The target was the HMA domain-containing protein from Phytohabitans suffuscus.

Target sequence: MPAAFSLTVAGMTTAFTAMDVVSIVENLPGVHRAQASVPAGRVVVDADPAGIDPHTLAAVLTTAGYPSLLEQP

Starting minibinder sequence: PDSETVREMRKFIKRHRKRFRRWLKDMRRKGAAEDFIREILRAALGDFFKEHPKLWRRAVRKAGSPDIAEEIQLDVFIEILEKILAAD

All structures and effects on binding described here were predicted computationally, not measured in a laboratory.

## Round 1: Ala33Pro

Relative to the starting design, Ala33Pro gave a better predicted binder. In this binder loop, alanine had only grazed target Gln35, whereas proline rested against both Gln35 and Arg33. The added contact, and perhaps a stiffer loop, may explain the gain. This design became the current lead.

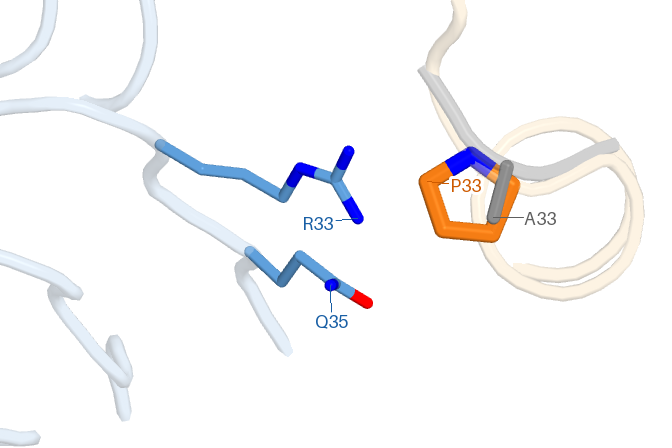
Ala33Pro beside target Arg33 and Gln35, with the old side chain in gray, the new one in orange and target residues in blue. Only one of the repeated predictions is pictured each time, with dashes for its possible hydrogen bonds; some don't hold up in repeat predictions, and the text doesn't count them.

## Round 2: Trp23Phe

Trp23Phe was predicted to improve binding. Both rings, on binder helix 1, lay against target Met19, so the contacts did not explain the difference, though the smaller ring may have fitted the methionine more comfortably. The substitution was kept.

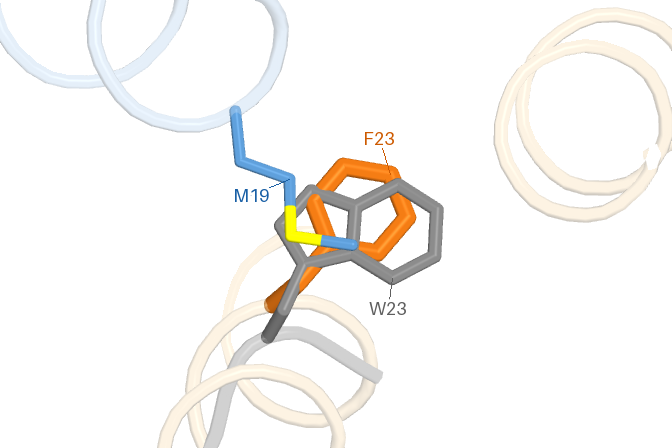
Trp23Phe with target Met19.

## Round 3: Arg19Leu and Phe36Tyr

Compared with the current lead, Arg19Leu with Phe36Tyr made the modeled interaction much weaker. On helix 1, leucine kept arginine's packing against target Phe16 but lost its hydrogen bond to that residue's backbone. On helix 2, tyrosine still touched target Gln35 but traded packing against Ala36 for a hydrogen bond to its backbone. Binder Pro33 also lost contact with target Arg33. Neither substitution could be blamed alone, and both were dropped.

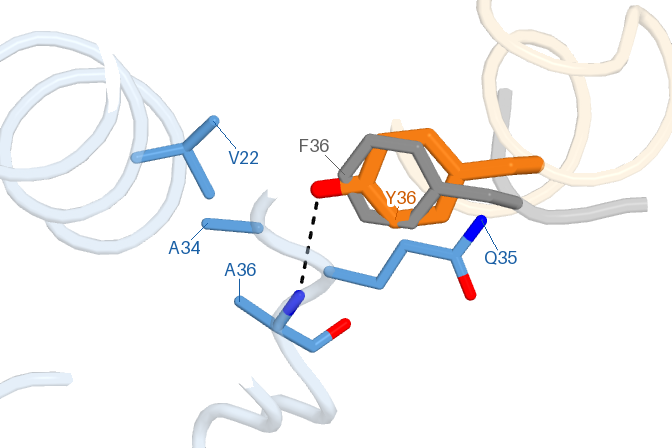
Phe36Tyr among target Val22, Ala34, Gln35 and Ala36.

## Round 4: Phe23Gln

With Phe23Gln, predicted binding deteriorated sharply. Phenylalanine had covered target Met19, and with glutamine the binder could not be placed reliably on the target. This suggested that the methionine needed a hydrophobic partner, so Phe23 stayed.

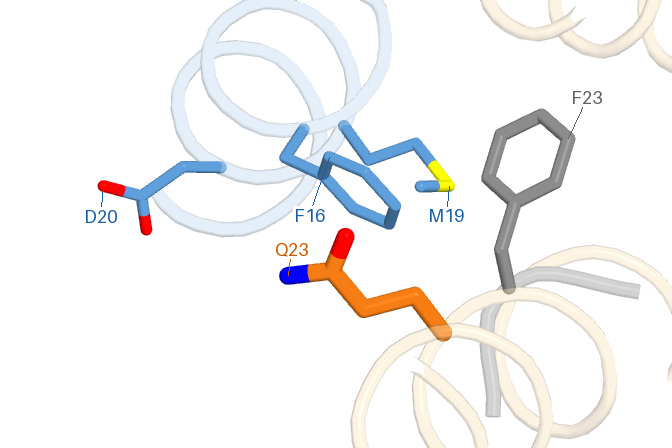
Phe23Gln near target Phe16, Met19 and Asp20.

## Round 5: Arg57Asn

If tested, Arg57Asn would be expected to come out level with the current lead. Neither side chain at this helix 3 position made lasting contact with the target, which probably explains the indifference. It was not adopted.

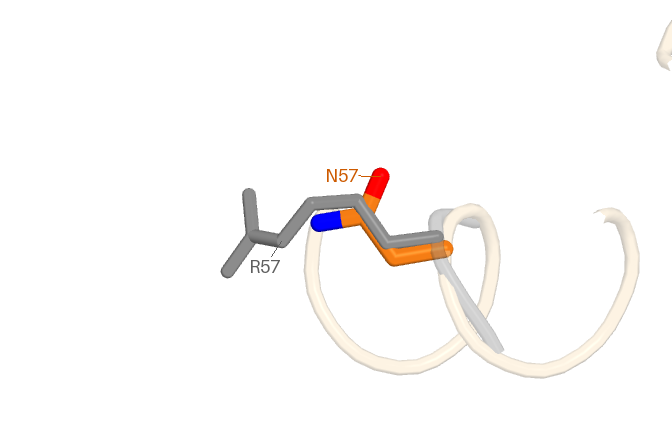
Arg57Asn, with no target residue near enough to draw.

## Round 6: Phe36Gln and Ala43Thr

When Phe36Gln and Ala43Thr were modeled together, the complex was destabilized. Glutamine replaced the ring's packing against target Gln35 and Ala36 with hydrogen bonds to Glu26 and the Ala34 backbone. Further along helix 2, threonine touched target Ala15 and Val38, as alanine had. Lost aromatic packing or crowding by threonine could each have been responsible. Neither was kept.

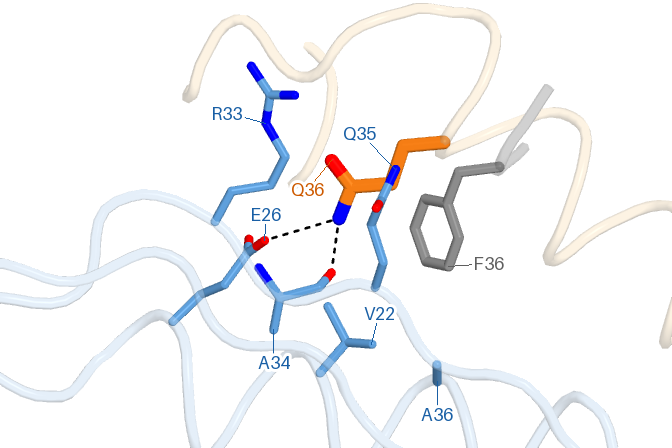
Phe36Gln with target Val22, Glu26 and Arg33 through Ala36.

## Round 7: Phe23Gln and Met27Leu

Phe23Gln with Met27Leu produced a far poorer predicted binder than the current lead. The original helix 1 residues had sat against target Met19 and Val22, respectively, and the variant had no dependable bound arrangement. Phe23Gln alone had already done this, so little could be learned about leucine. The pair was discarded.

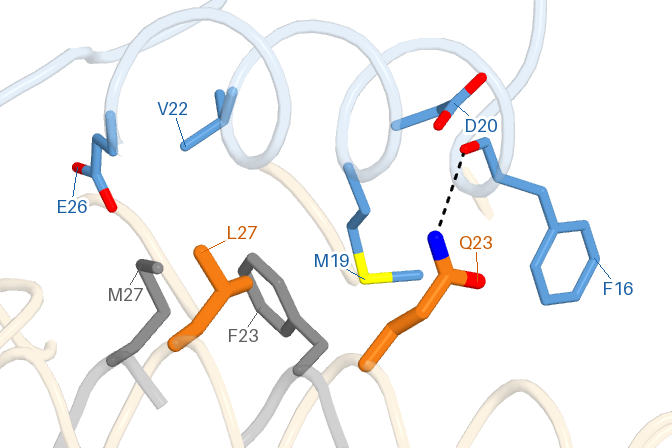
Phe23Gln and Met27Leu near target Phe16, Met19, Asp20, Val22 and Glu26.

## Round 8: Met27Gln and Gln73Leu

Met27Gln with Gln73Leu was computed to improve binding. Binder position 27 exchanged packing against target Val22 for a hydrogen bond to Glu26, and the backbone of binder Gly31 gained one to target Arg33. Position 73, on helix 4, had no persistent target contact before or after. Pairing an amide with the acidic Glu26 seemed the likelier cause, although it was not isolated. Both substitutions entered the current lead.

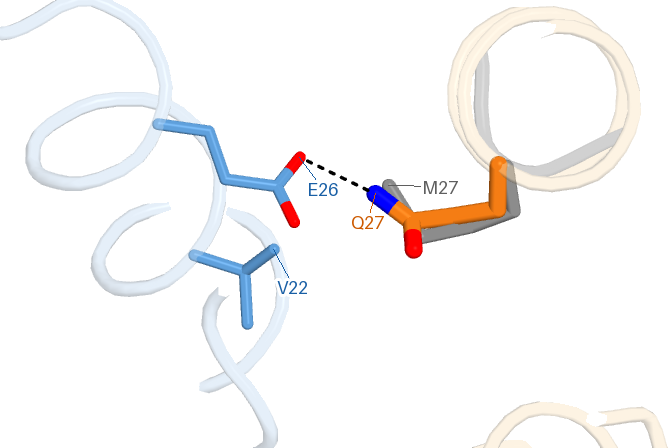
Met27Gln beside target Val22 and Glu26.

## Round 9: Phe12Tyr and Phe23Tyr

Phe12Tyr with Phe23Tyr made the predicted interaction neither stronger nor weaker. On helix 1, Tyr12 only brushed target Phe16, against which phenylalanine had packed, while Tyr23 preserved the contact with target Met19. Position 23 apparently tolerated a hydroxyl when the ring remained, though opposing effects could have canceled. The current lead kept both phenylalanines.

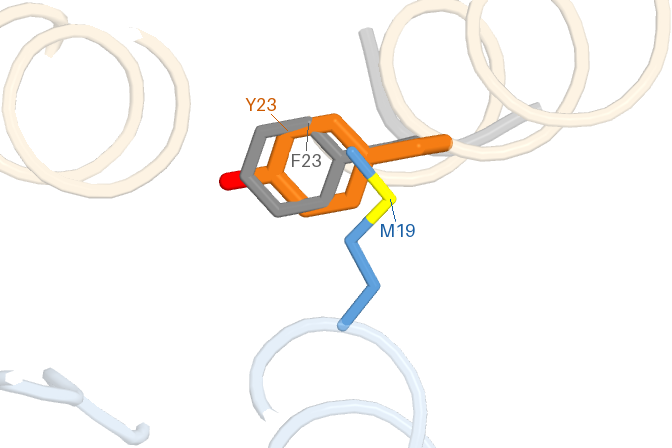
Phe23Tyr with target Met19.

## Round 10: Arg19Leu and Phe20Leu

For Arg19Leu with Phe20Leu, computed binding deteriorated. Binder Leu19 touched target Phe16 and Met19 but lacked arginine's charge and its hydrogen bond to the Phe16 backbone. Its neighbor Leu20 reached only Phe16, whereas phenylalanine had spanned both target residues. Either change could have mattered, and neither was carried forward.

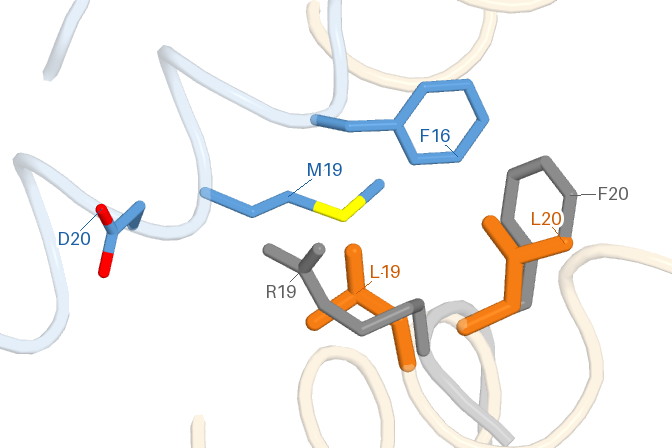
Arg19Leu and Phe20Leu near target Phe16, Met19 and Asp20.

## Round 11: Asp26Lys

In a test, Asp26Lys would be expected to roughly match the current lead. Aspartate on helix 1 had no stable target partner, and lysine formed a hydrogen bond to target Asn27. Such a bond may add little when water can satisfy the same groups. Asp26 was retained.

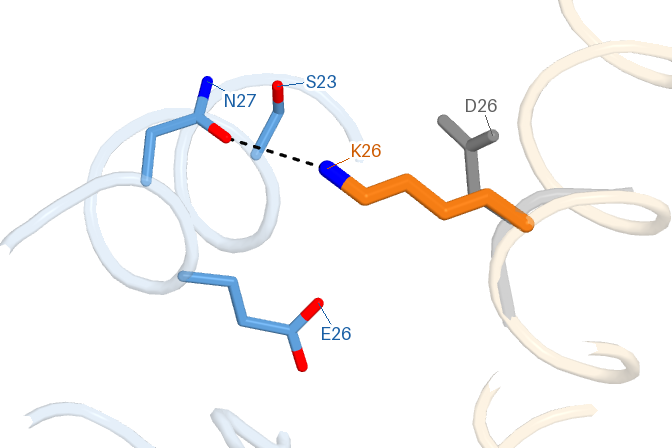
Asp26Lys with target Ser23, Glu26 and Asn27.

## Round 12: Glu39Ala

When Glu39Ala was modeled, the complex was essentially unaffected. Neither residue at this helix 2 position engaged the target consistently, suggesting that the glutamate contributed little there. The current lead was unchanged.

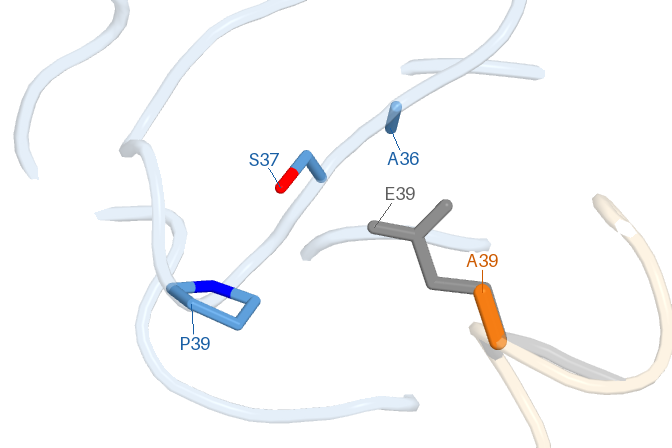
Glu39Ala near target Ala36, Ser37 and Pro39.

## Round 13: Phe20Ala

Relative to the current lead, Phe20Ala made a far poorer predicted binder. Alanine scarcely reached target Phe16 and Met19, which the ring had bridged. The binder shifted, forming new contacts elsewhere while its loop let go of target Arg33. The ring thus appeared to anchor helix 1 on this hydrophobic patch, and it was kept.

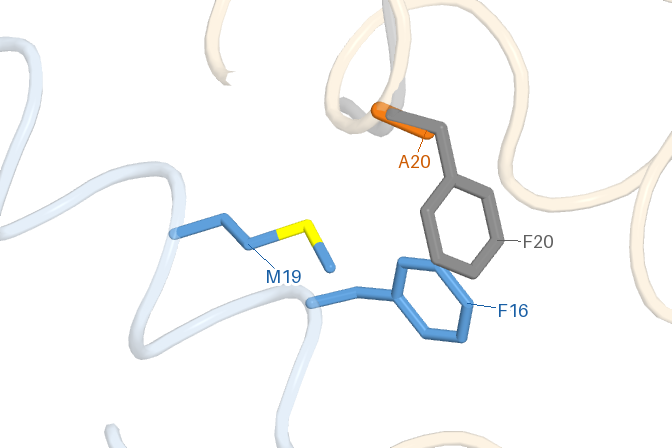
Phe20Ala with target Phe16 and Met19, the old binder overlaid on the new pose.

## Round 14: Glu39Trp

Glu39Trp was predicted to impair binding severely. Unlike the unengaged glutamate, tryptophan lay against target Pro39 and hydrogen-bonded to the Ala36 backbone, but binder Gly31 lost its bond to target Arg33. These contacts did not readily explain so large a drop, although the bulky ring may have disturbed the fit. It was rejected.

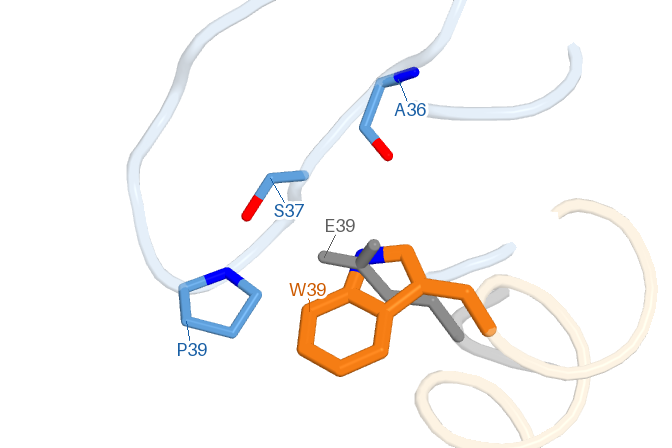
Glu39Trp beside target Ala36, Ser37 and Pro39.

## Round 15: Phe36His and Ile40Phe

Phe36His with Ile40Phe made the computed interaction much weaker. Binder Phe36 had touched target Val22, Gln35 and Ala36, and histidine kept only Gln35. One turn along helix 2, Ile40 had met target Met19, while phenylalanine also reached Ala18, Val22 and Ala36. Polarity at position 36, crowding at 40, or both may have outweighed this wider reach. Both were dropped.

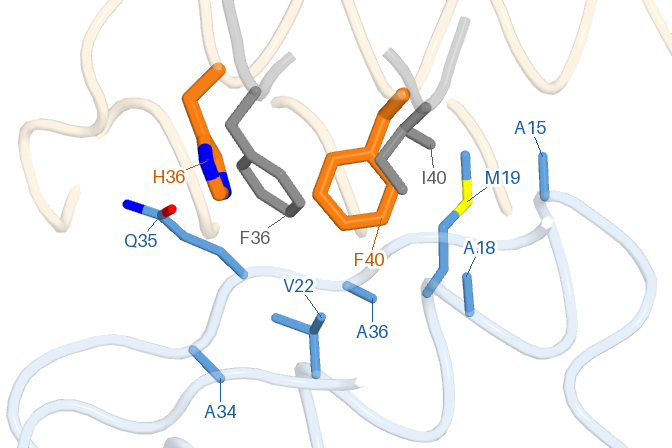
Ile40Phe and Phe36His among target Ala15, Ala18, Met19, Val22 and Ala34 through Ala36.

## Round 16: Arg19Val and Gln27Arg

With Arg19Val and Gln27Arg, predicted binding declined. Valine touched target Phe16 without bonding to its backbone. Binder Arg27 contacted target Val22 and replaced glutamine's hydrogen bond to Glu26 with a salt bridge, while binder Lys30 lost its own bridge to that glutamate. The basic residues may have competed, but valine's share was unknown. Neither substitution was kept.

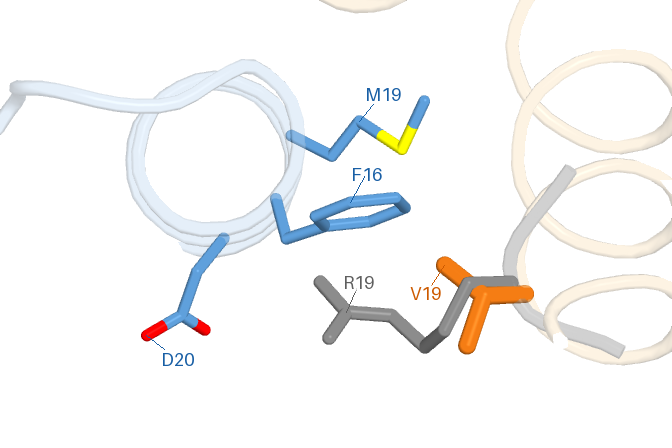
Arg19Val near target Phe16, Met19 and Asp20.

## Round 17: Arg19Leu and Lys30Leu

If tested, Arg19Leu with Lys30Leu would be expected to fall behind the current lead. Leu19 again kept only the packing against target Phe16. At the end of helix 1, Leu30 skimmed target Glu26 and Arg33, where lysine had formed a salt bridge with Glu26. Losing either positive side chain could have hurt, and the pair was set aside.

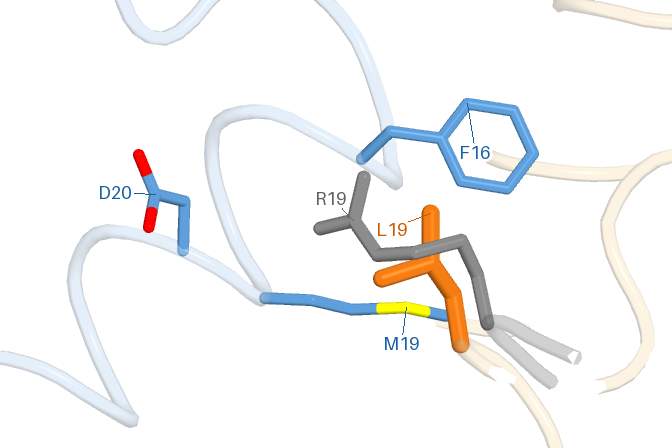
Arg19Leu with target Phe16, Met19 and Asp20.

## Round 18: Arg19Lys

When Arg19Lys was modeled, the complex was about as stable as before. Lysine stayed against target Phe16 without arginine's hydrogen bond to the backbone, so that bond appeared dispensable. Length or positive charge may have mattered more, perhaps because target Asp20 lay nearby. Arg19 remained.

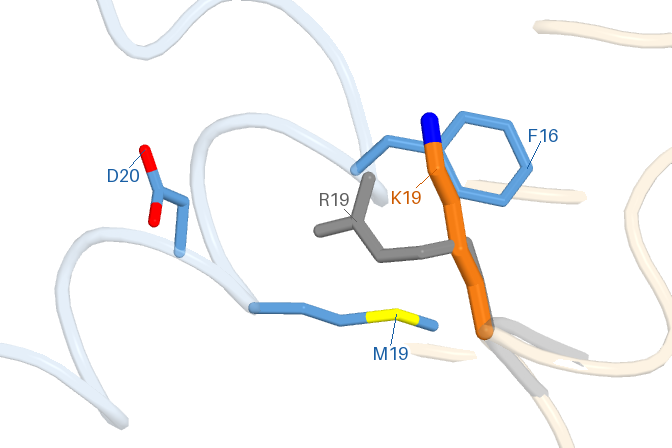
Arg19Lys beside target Phe16, Met19 and Asp20.

## The final design

The best design came from round 8 and carried Trp23Phe, Met27Gln, Ala33Pro and Gln73Leu. It was predicted to bind far better than the starting design, with a confidently modeled interface.

Final sequence: PDSETVREMRKFIKRHRKRFRRFLKDQRRKGAPEDFIREILRAALGDFFKEHPKLWRRAVRKAGSPDIAEEILLDVFIEILEKILAAD

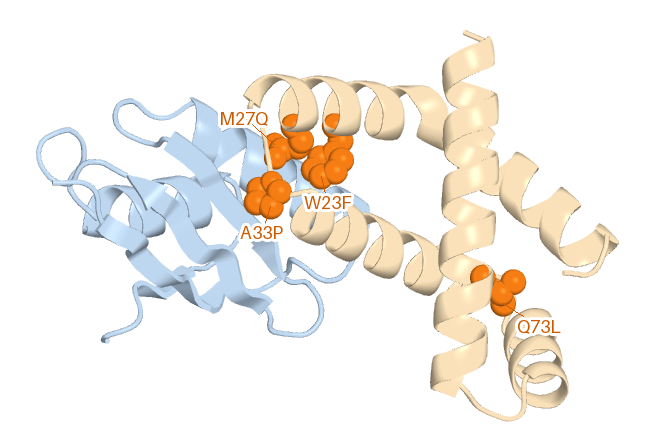
The final complex, with the target in pale blue, the binder in pale orange and side chains that differ from the start as orange spheres.

## What this target wants

The predictions favored aromatic cover for target Phe16 and Met19. Binder Phe20 spanned both, supported by Phe12 and His16 against the former and Phe23 and Ile40 against the latter. At binder position 23, phenylalanine outperformed tryptophan, and tyrosine seemed acceptable. Position 19 accepted arginine or lysine, while leucine and valine appeared only in losing pairs.

Around that patch, the favored design met target Glu26 with polar Gln27 and positive Lys30. It set Pro33 and the Gly31 backbone against target Arg33, and a hydrophobic Phe36 against target Val22, Gln35 and Ala36. Binder Ala43 and Asp47 contacted the region around target Ala15, though neither was varied alone.

The predictions argued most clearly against shrinking binder position 20 to alanine, putting glutamine at 23 or adding tryptophan at 39. Every pair that replaced Phe36 also fared worse, and extra contacts alone were no reliable sign of better predicted binding.